User: How can a nanobody grip a surface that mixes greasy side chains, charged groups and exposed loop backbone? The target is a bacterial PemK/MazF family toxin from a type II toxin-antitoxin system.

Target: MNISRSEIWLVNLDPTIGAEIRKTRPVVVSSDAIGALPIRLVAPITEWRDYFAHNVWHVKLVPDSTNGLTKTSAVDTLQLRGVDTQRFVRR

Starting nanobody: QVQLQESGGGLVQAGGSLRLSCAASGRTPRIYIWGWFRQAPGKEREFVTAIDWDDGSTNYADSVKGRFTISRDNAKNTAYLQMNSLKPEDTAVYYCAGSVDADQLFAKFLEYWGQGTQVTVSS

Structure prediction before any mutation:
Amino acid sequence: MNISRSEIWLVNLDPTIGAEIRKTRPVVVSSDAIGALPIRLVAPITEWRDYFAHNVWHVKLVPDSTNGLTKTSAVDTLQLRGVDTQRFVRR
Amino acid sequence: QVQLQESGGGLVQAGGSLRLSCAASGRTPRIYIWGWFRQAPGKEREFVTAIDWDDGSTNYADSVKGRFTISRDNAKNTAYLQMNSLKPEDTAVYYCAGSVDADQLFAKFLEYWGQGTQVTVSS
Repeated sequence: MNISRSEIWLVNLDPTIGAEIRKTRPVVVSSDAIGALPIRLVAPITEWRDYFAHNVWHVKLVPDSTNGLTKTSAVDTLQLRGVDTQRFVRR
Repeated sequence: QVQLQESGGGLVQAGGSLRLSCAASGRTPRIYIWGWFRQAPGKEREFVTAIDWDDGSTNYADSVKGRFTISRDNAKNTAYLQMNSLKPEDTAVYYCAGSVDADQLFAKFLEYWGQGTQVTVSS
């Protein structure tokens, strides 16, 4: 499975605790492979909320003709996670 | 099994209008995210518009803003695309797509797709 930085994948984030973003969700792959290590950094993507505008860790994504979004969304960089590649469902 | 079927395509003069419909058939789960996409010959499929079932929020590609309007009829499990002020550049096969997952943010993860309907805008 070829997983590269900047790609958008569905990733199973469960199990989680508390305020951790859960479910199988789109993420931004935030790291490239390091040798044979089966780990990637991912940042989950959620629906945009207006109160996110004050959060330096919420990066706004607006739908356009190239990015494939259907809704205004946010990359949540506060919930950046290192995950095993087995959590990756599909690109 | 959800099946989506587009209708309303055809040939129209530049400046004209068409209304596309997309109906989900059978005993189907509610479609929470409806989208319209198009593909011109020799080009990649592009996003046109989407609507959320719950709050009715919409997003439009810049190329169609102000000319196209998406709507839905939740009782009929049907989405519509009103296309006004059509240009030859709007010529494409138009696809309806949808998801039963209300959290679906990306077009490529939509699981249900129609077969497409041809829209041709002559000059």

Model: It has to bury the greasy patches while finding partners for the polar groups it covers. All structures and binding effects here are computed, and none is experimentally tested. Numbering runs sequentially along each chain, without an antibody scheme. Each step is compared with the incumbent, the best design so far.

User: Binder N59, in CDR2, packs against target P63 and hydrogen-bonds to the T70 backbone, while D103, in CDR3, forms a salt bridge with target K23. If only gains are worth keeping, does N59P/D103G qualify?

Model: It doesn't; predicted binding goes down, and the pose is uncertain. Proline lacks the amide and glycine the charge, so either could be responsible.

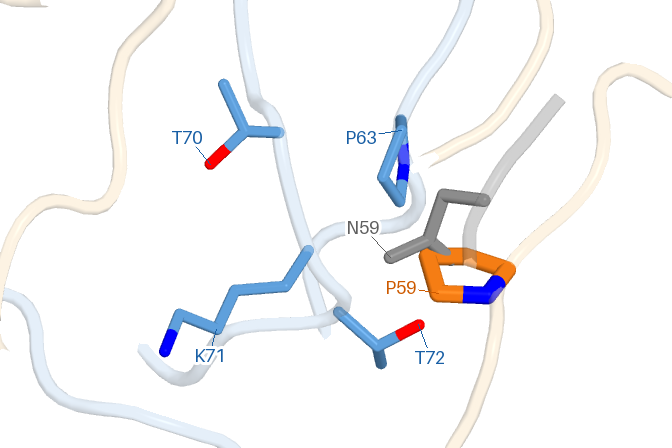
N59->P near target P63, T70 and K71, with the old side chain gray, the new one orange and target residues blue. These views use one predicted model apiece and draw its polar contacts as dashes; the discussion ignores those that don't recur across predictions.

User: Binder A107, in CDR3, pairs its backbone with target G68. Does D103->Y/A107->S, which also replaces the partner of target K23, improve complementarity?

Model: No, modelled binding worsens, with no reliable placement. Losing the salt bridge may matter, but the serine's effect cannot be separated.

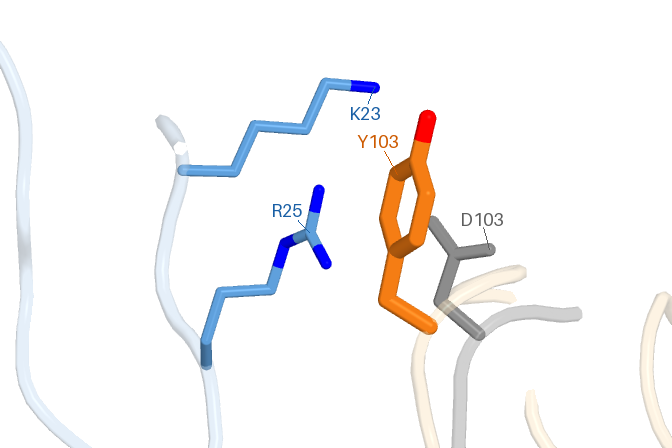
D103->Y near target K23 and R25.

User: The backbone of binder A102, in CDR3, hydrogen-bonds to target K71. Would you expect A102->P to help?

Model: No, predicted engagement seems unaffected. Proline keeps that bond, so the loop apparently tolerates its ring.

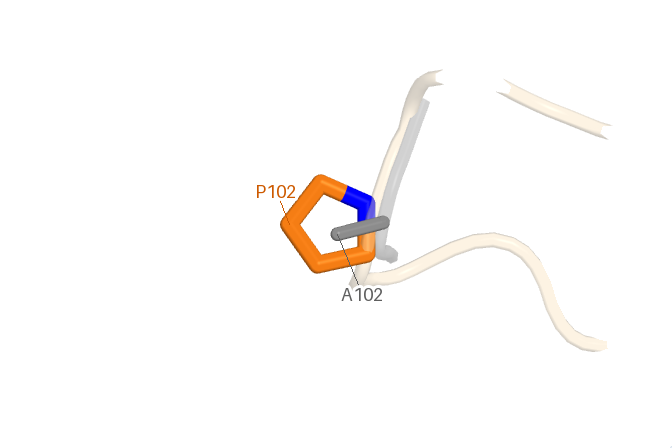
A102->P, with no target residue close enough to draw.

User: Binder L105, in CDR3, rests against target I45, T46, E47 and K71, and its backbone bonds to T70. Would L105->G be preferred?

Model: No, the incumbent is predicted to bind far better. The variant has no dependable pose. Glycine probably leaves a cavity and loosens the backbone that meets target T70.

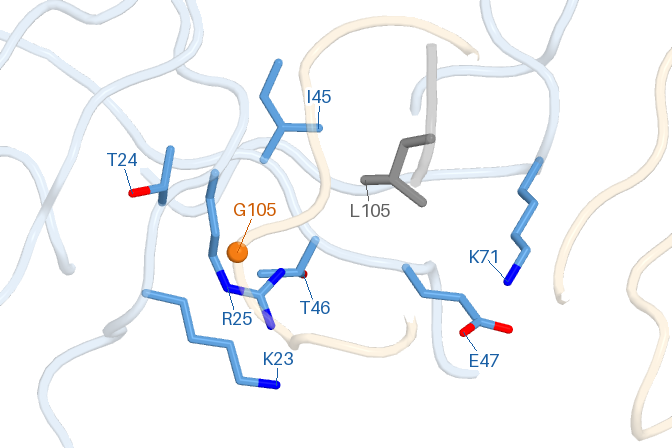
L105->G overlaid on the earlier pose, near target I45, T46, E47 and K71.

User: Binder K108, in CDR3, packs on target I8 and hydrogen-bonds to its backbone. Does K108->M qualify as a gain?

Model: It doesn't; computed binding drops, and the placement is unclear. Methionine offers a similar greasy stem but no hydrogen-bond donor, which the target backbone probably needs.

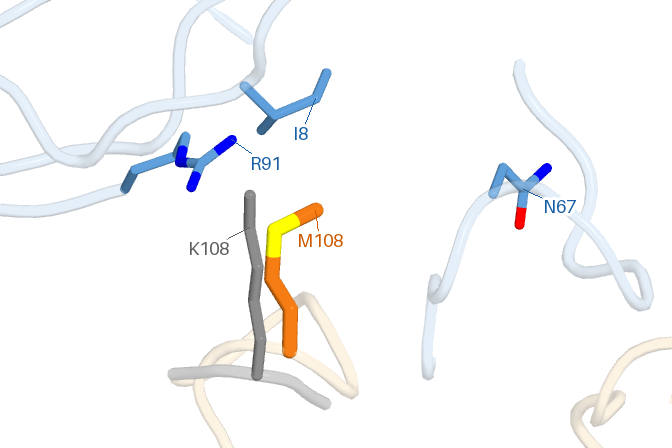
K108->M near target I8, N67 and R91.

User: Does K108->R, at that same contact with target I8, improve the fit?

Model: Yes, predicted binding improves, and this becomes the incumbent. Arginine keeps the hydrogen bond to target I8, packs on R91 instead of I8, and bonds through its backbone to R90. Its longer reach and broad donor group may suit this edge.

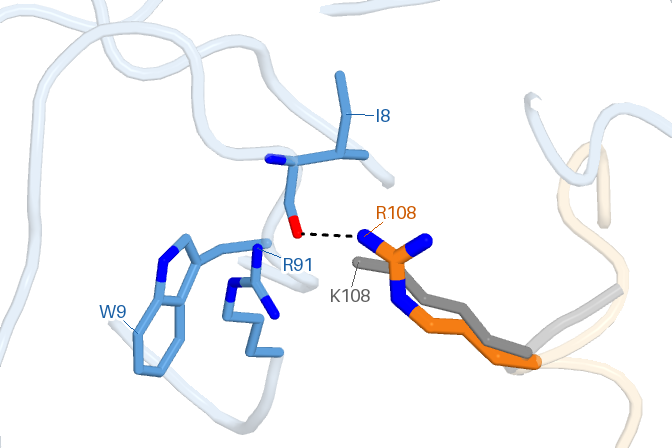
K108->R near target I8, W9 and R91.

User: In CDR3, the backbones of binder A102 and Q104 bond to target K71 and T70, respectively. Should A102->P/Q104->R help?

Model: Yes, it should help, according to the predictions, and both substitutions carry forward. P102 only grazes target K71, while R104 lies against target L10. Binder D103 gains packing on K23, and L105 trades E47 for P26, though R108 leaves R91. Proline's earlier neutrality points toward arginine, but the two may cooperate.

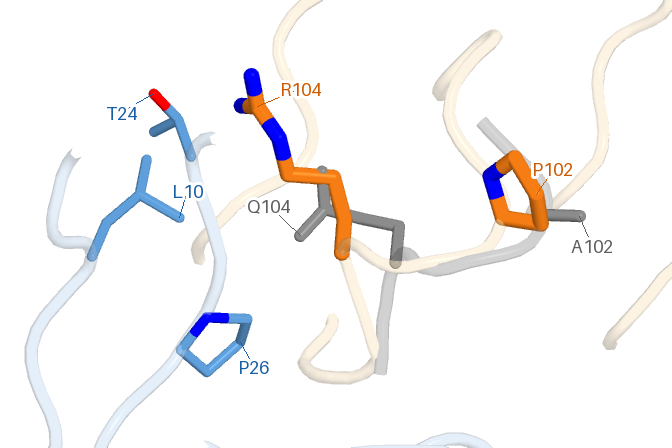
Q104->R and A102->P near target L10, T24 and P26.

User: Binder F106, in CDR3, nestles among target I8, P26, I45 and L69. Would F106->L be preferred?

Model: No, the incumbent binds better in the models. Leucine no longer reaches target I45. Binder L105 loses P26 and framework F47 loses G68, although R108 regains R91. The pocket probably needs the ring's bulk.

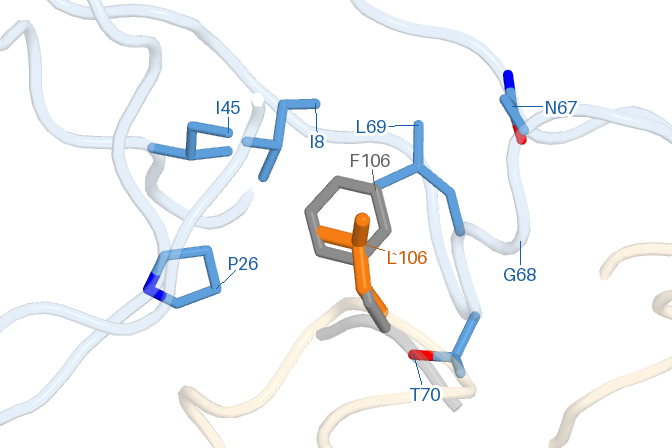
F106->L near target I8, P26, I45 and L69.

User: Binder D103 now packs and forms salt bridges with target K23 and R25. Does D103->W qualify?

Model: It doesn't; predicted binding falls. Tryptophan touches both residues but cannot pair with their charges, and binder D101 also loses its bridge to K23. This suggests the patch needs negative charge, in keeping with the glycine and tyrosine variants.

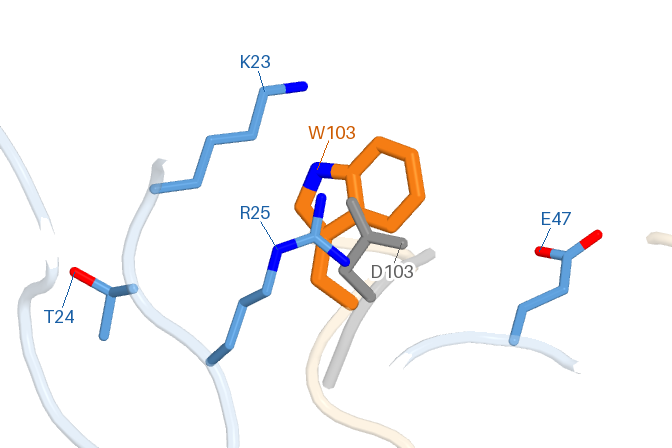
D103->W near target K23, R25 and E47.

User: Binder R104 lies against target L10. Does R104->W improve complementarity?

Model: No, modelled binding worsens sharply, and no convincing pose emerges. A rigid, bulky ring may not fit where a flexible chain does.

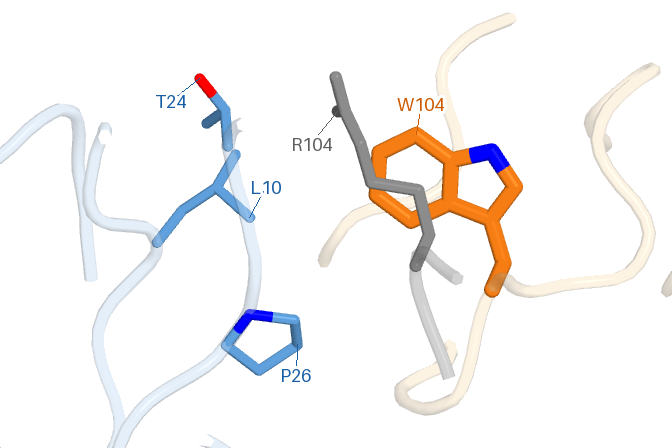
R104->W near target L10, T24 and P26.

User: Binder R108 bonds to the target's I8 backbone and, through its own backbone, to R90. Would you expect R108->V to help?

Model: No, it is predicted to hinder engagement greatly, leaving the pose unresolved. Valine lacks a side-chain donor, like methionine, and is much shorter, which may compound the loss.

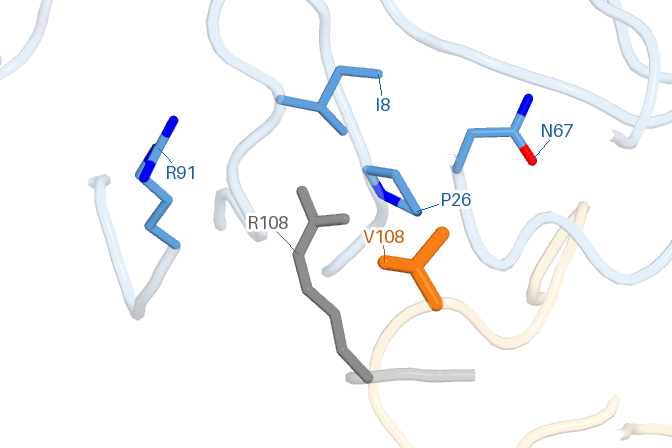
R108->V overlaid on the earlier pose, near target I8, N67 and R91.

User: Binder N59 now touches target P63 and bonds to the D64 and L69 backbone, while D101, in CDR3, pairs with target K23. Would N59->Y/D101->Q be preferred?

Model: No, the incumbent is expected to bind far better. The variant cannot be placed reliably. Tyrosine may crowd the target loop and glutamine removes a charge, but their effects are entangled.

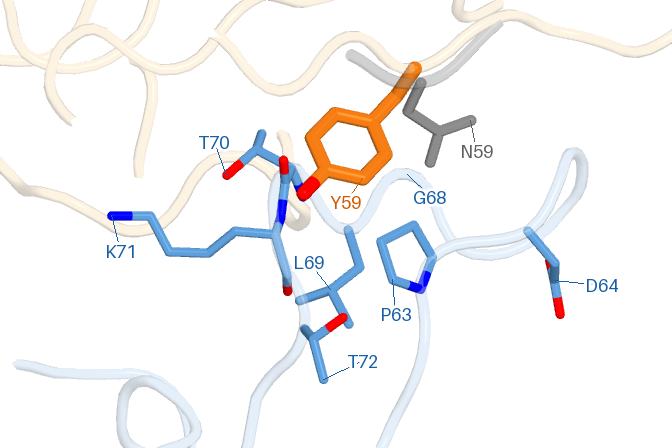
N59->Y overlaid on the earlier pose, near target P63, D64 and L69.

User: Binder W53, in CDR2, has no lasting target contact, and R104 touches target L10. Does W53->R/R104->E qualify?

Model: It doesn't; computed binding goes down steeply. R53 also makes no consistent contact, and E104 merely brushes target P26, T70 and K71. Binder D103 loses its packing on K23 and R25, and binder D55 approaches the like-charged target E47. Glutamate is the likelier cause, though it is not isolated.

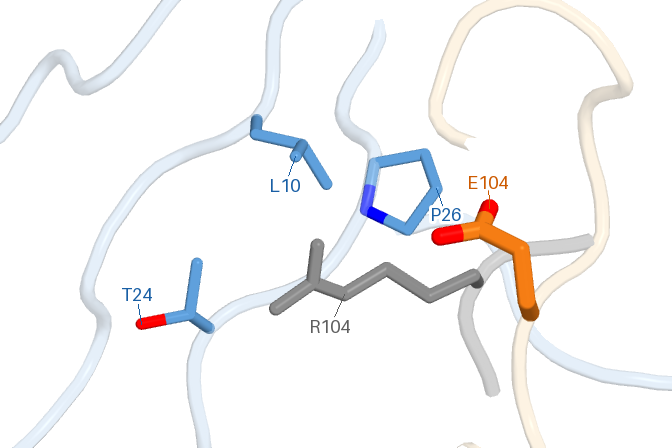
R104->E near target L10, T24 and P26.

User: Does W53->S alone, at that non-contacting position, improve the interface?

Model: Yes, predicted binding improves, giving a new incumbent. Serine makes no stable target contact either, though binder R108 regains packing on target R91. The contacts don't really explain the gain, which may be indirect.

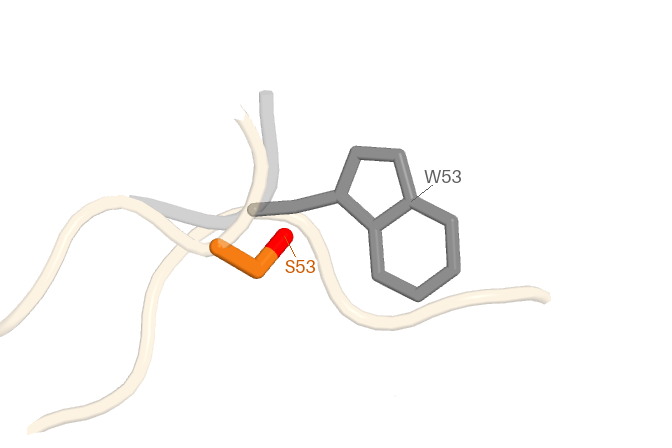
W53->S, with no target residue close enough to draw.

User: Binder N59 still bonds to the backbone of target D64 and L69. Should N59->S help?

Model: No, it should hinder engagement badly, by prediction, and the pose becomes doubtful. Serine is polar but probably too short to replace an amide that both donates and accepts hydrogen bonds. The proline and tyrosine variants lack that amide too.

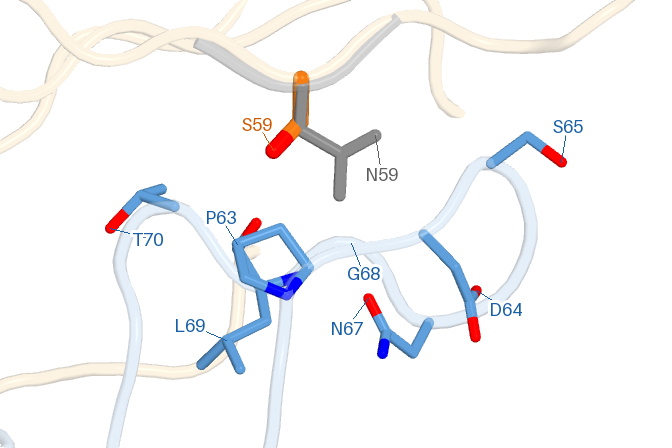
N59->S overlaid on the earlier pose, near target D64 and L69.

User: Binder D101 pairs with target K23, and L105 packs on target P26, I45, T46 and K71 while bonding to T70. Would D101->S/L105->G be preferred?

Model: No, modelled binding strongly favors the incumbent. The variant finds no trustworthy pose. L105->G was very costly alone, so this says little about D101.

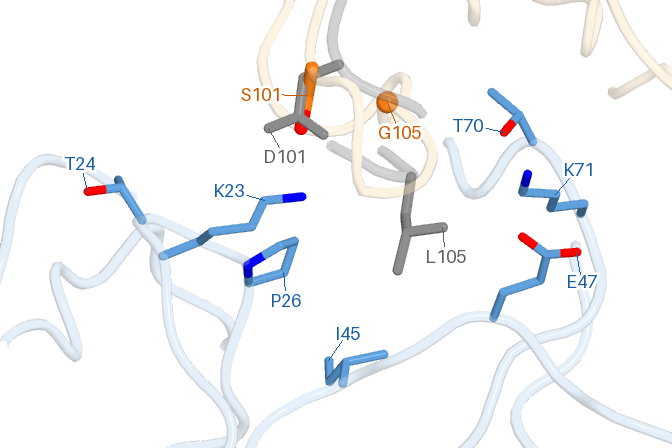
L105->G and D101->S overlaid on the earlier pose, near target K23, P26, I45 and K71.

User: Binder R104 touches target L10 and sits near the similarly charged target R90. Does R104->D qualify?

Model: It doesn't; predicted binding falls sharply. Aspartate leaves target L10 and only skims T70. Binder F47 loses G68, while I33 and A50 gain contact with K71 and T70. Together with the tryptophan and glutamate variants, this suggests that a long, flexible reach to L10 outweighs the nearby repulsion.

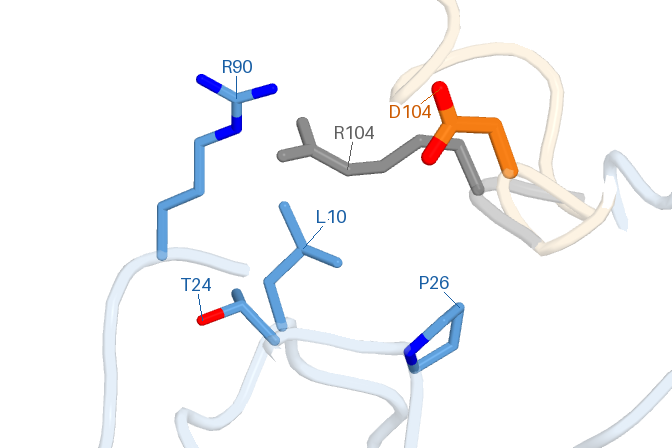
R104->D near target L10, T24, P26 and R90.

User: Which design comes out best?

Model: The one carrying W53->S/A102->P/Q104->R/K108->R. It has a confidently modelled interface and is predicted to bind far better than the start.

Final nanobody: QVQLQESGGGLVQAGGSLRLSCAASGRTPRIYIWGWFRQAPGKEREFVTAIDSDDGSTNYADSVKGRFTISRDNAKNTAYLQMNSLKPEDTAVYYCAGSVDPDRLFARFLEYWGQGTQVTVSS

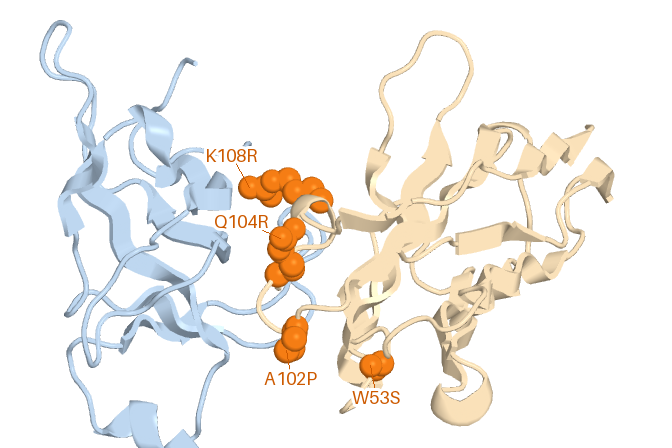
The final complex, with the target pale blue, the binder pale orange and side chains that differ from the start as orange spheres.

User: What does this target want from a binder?

Model: The predictions favor a hydrophobic CDR3 core, with binder L105 against target P26 and I45, and F106 among I8, P26, I45 and L69. Binder F109 covers target I8, W9 and L10, though it is never varied. Backbone bonds from binder L105 and A107 hold the target loop at T70 and G68.

Around that core, the models favor an acid at binder 103 for target K23 and R25, with D101 also pairing with K23. They prefer arginine at binder 104 to reach L10, arginine at 108 to bond to the I8 backbone, and asparagine at 59 for the D64 and L69 backbone. Proline is tolerated at binder 102, and serine beats tryptophan at 53 for unclear reasons.

The predictions argue against shrinking binder 105 or 106, neutralizing 103, putting an acid or bulky ring at 104, or removing the hydrogen-bonding groups at 59 and 108.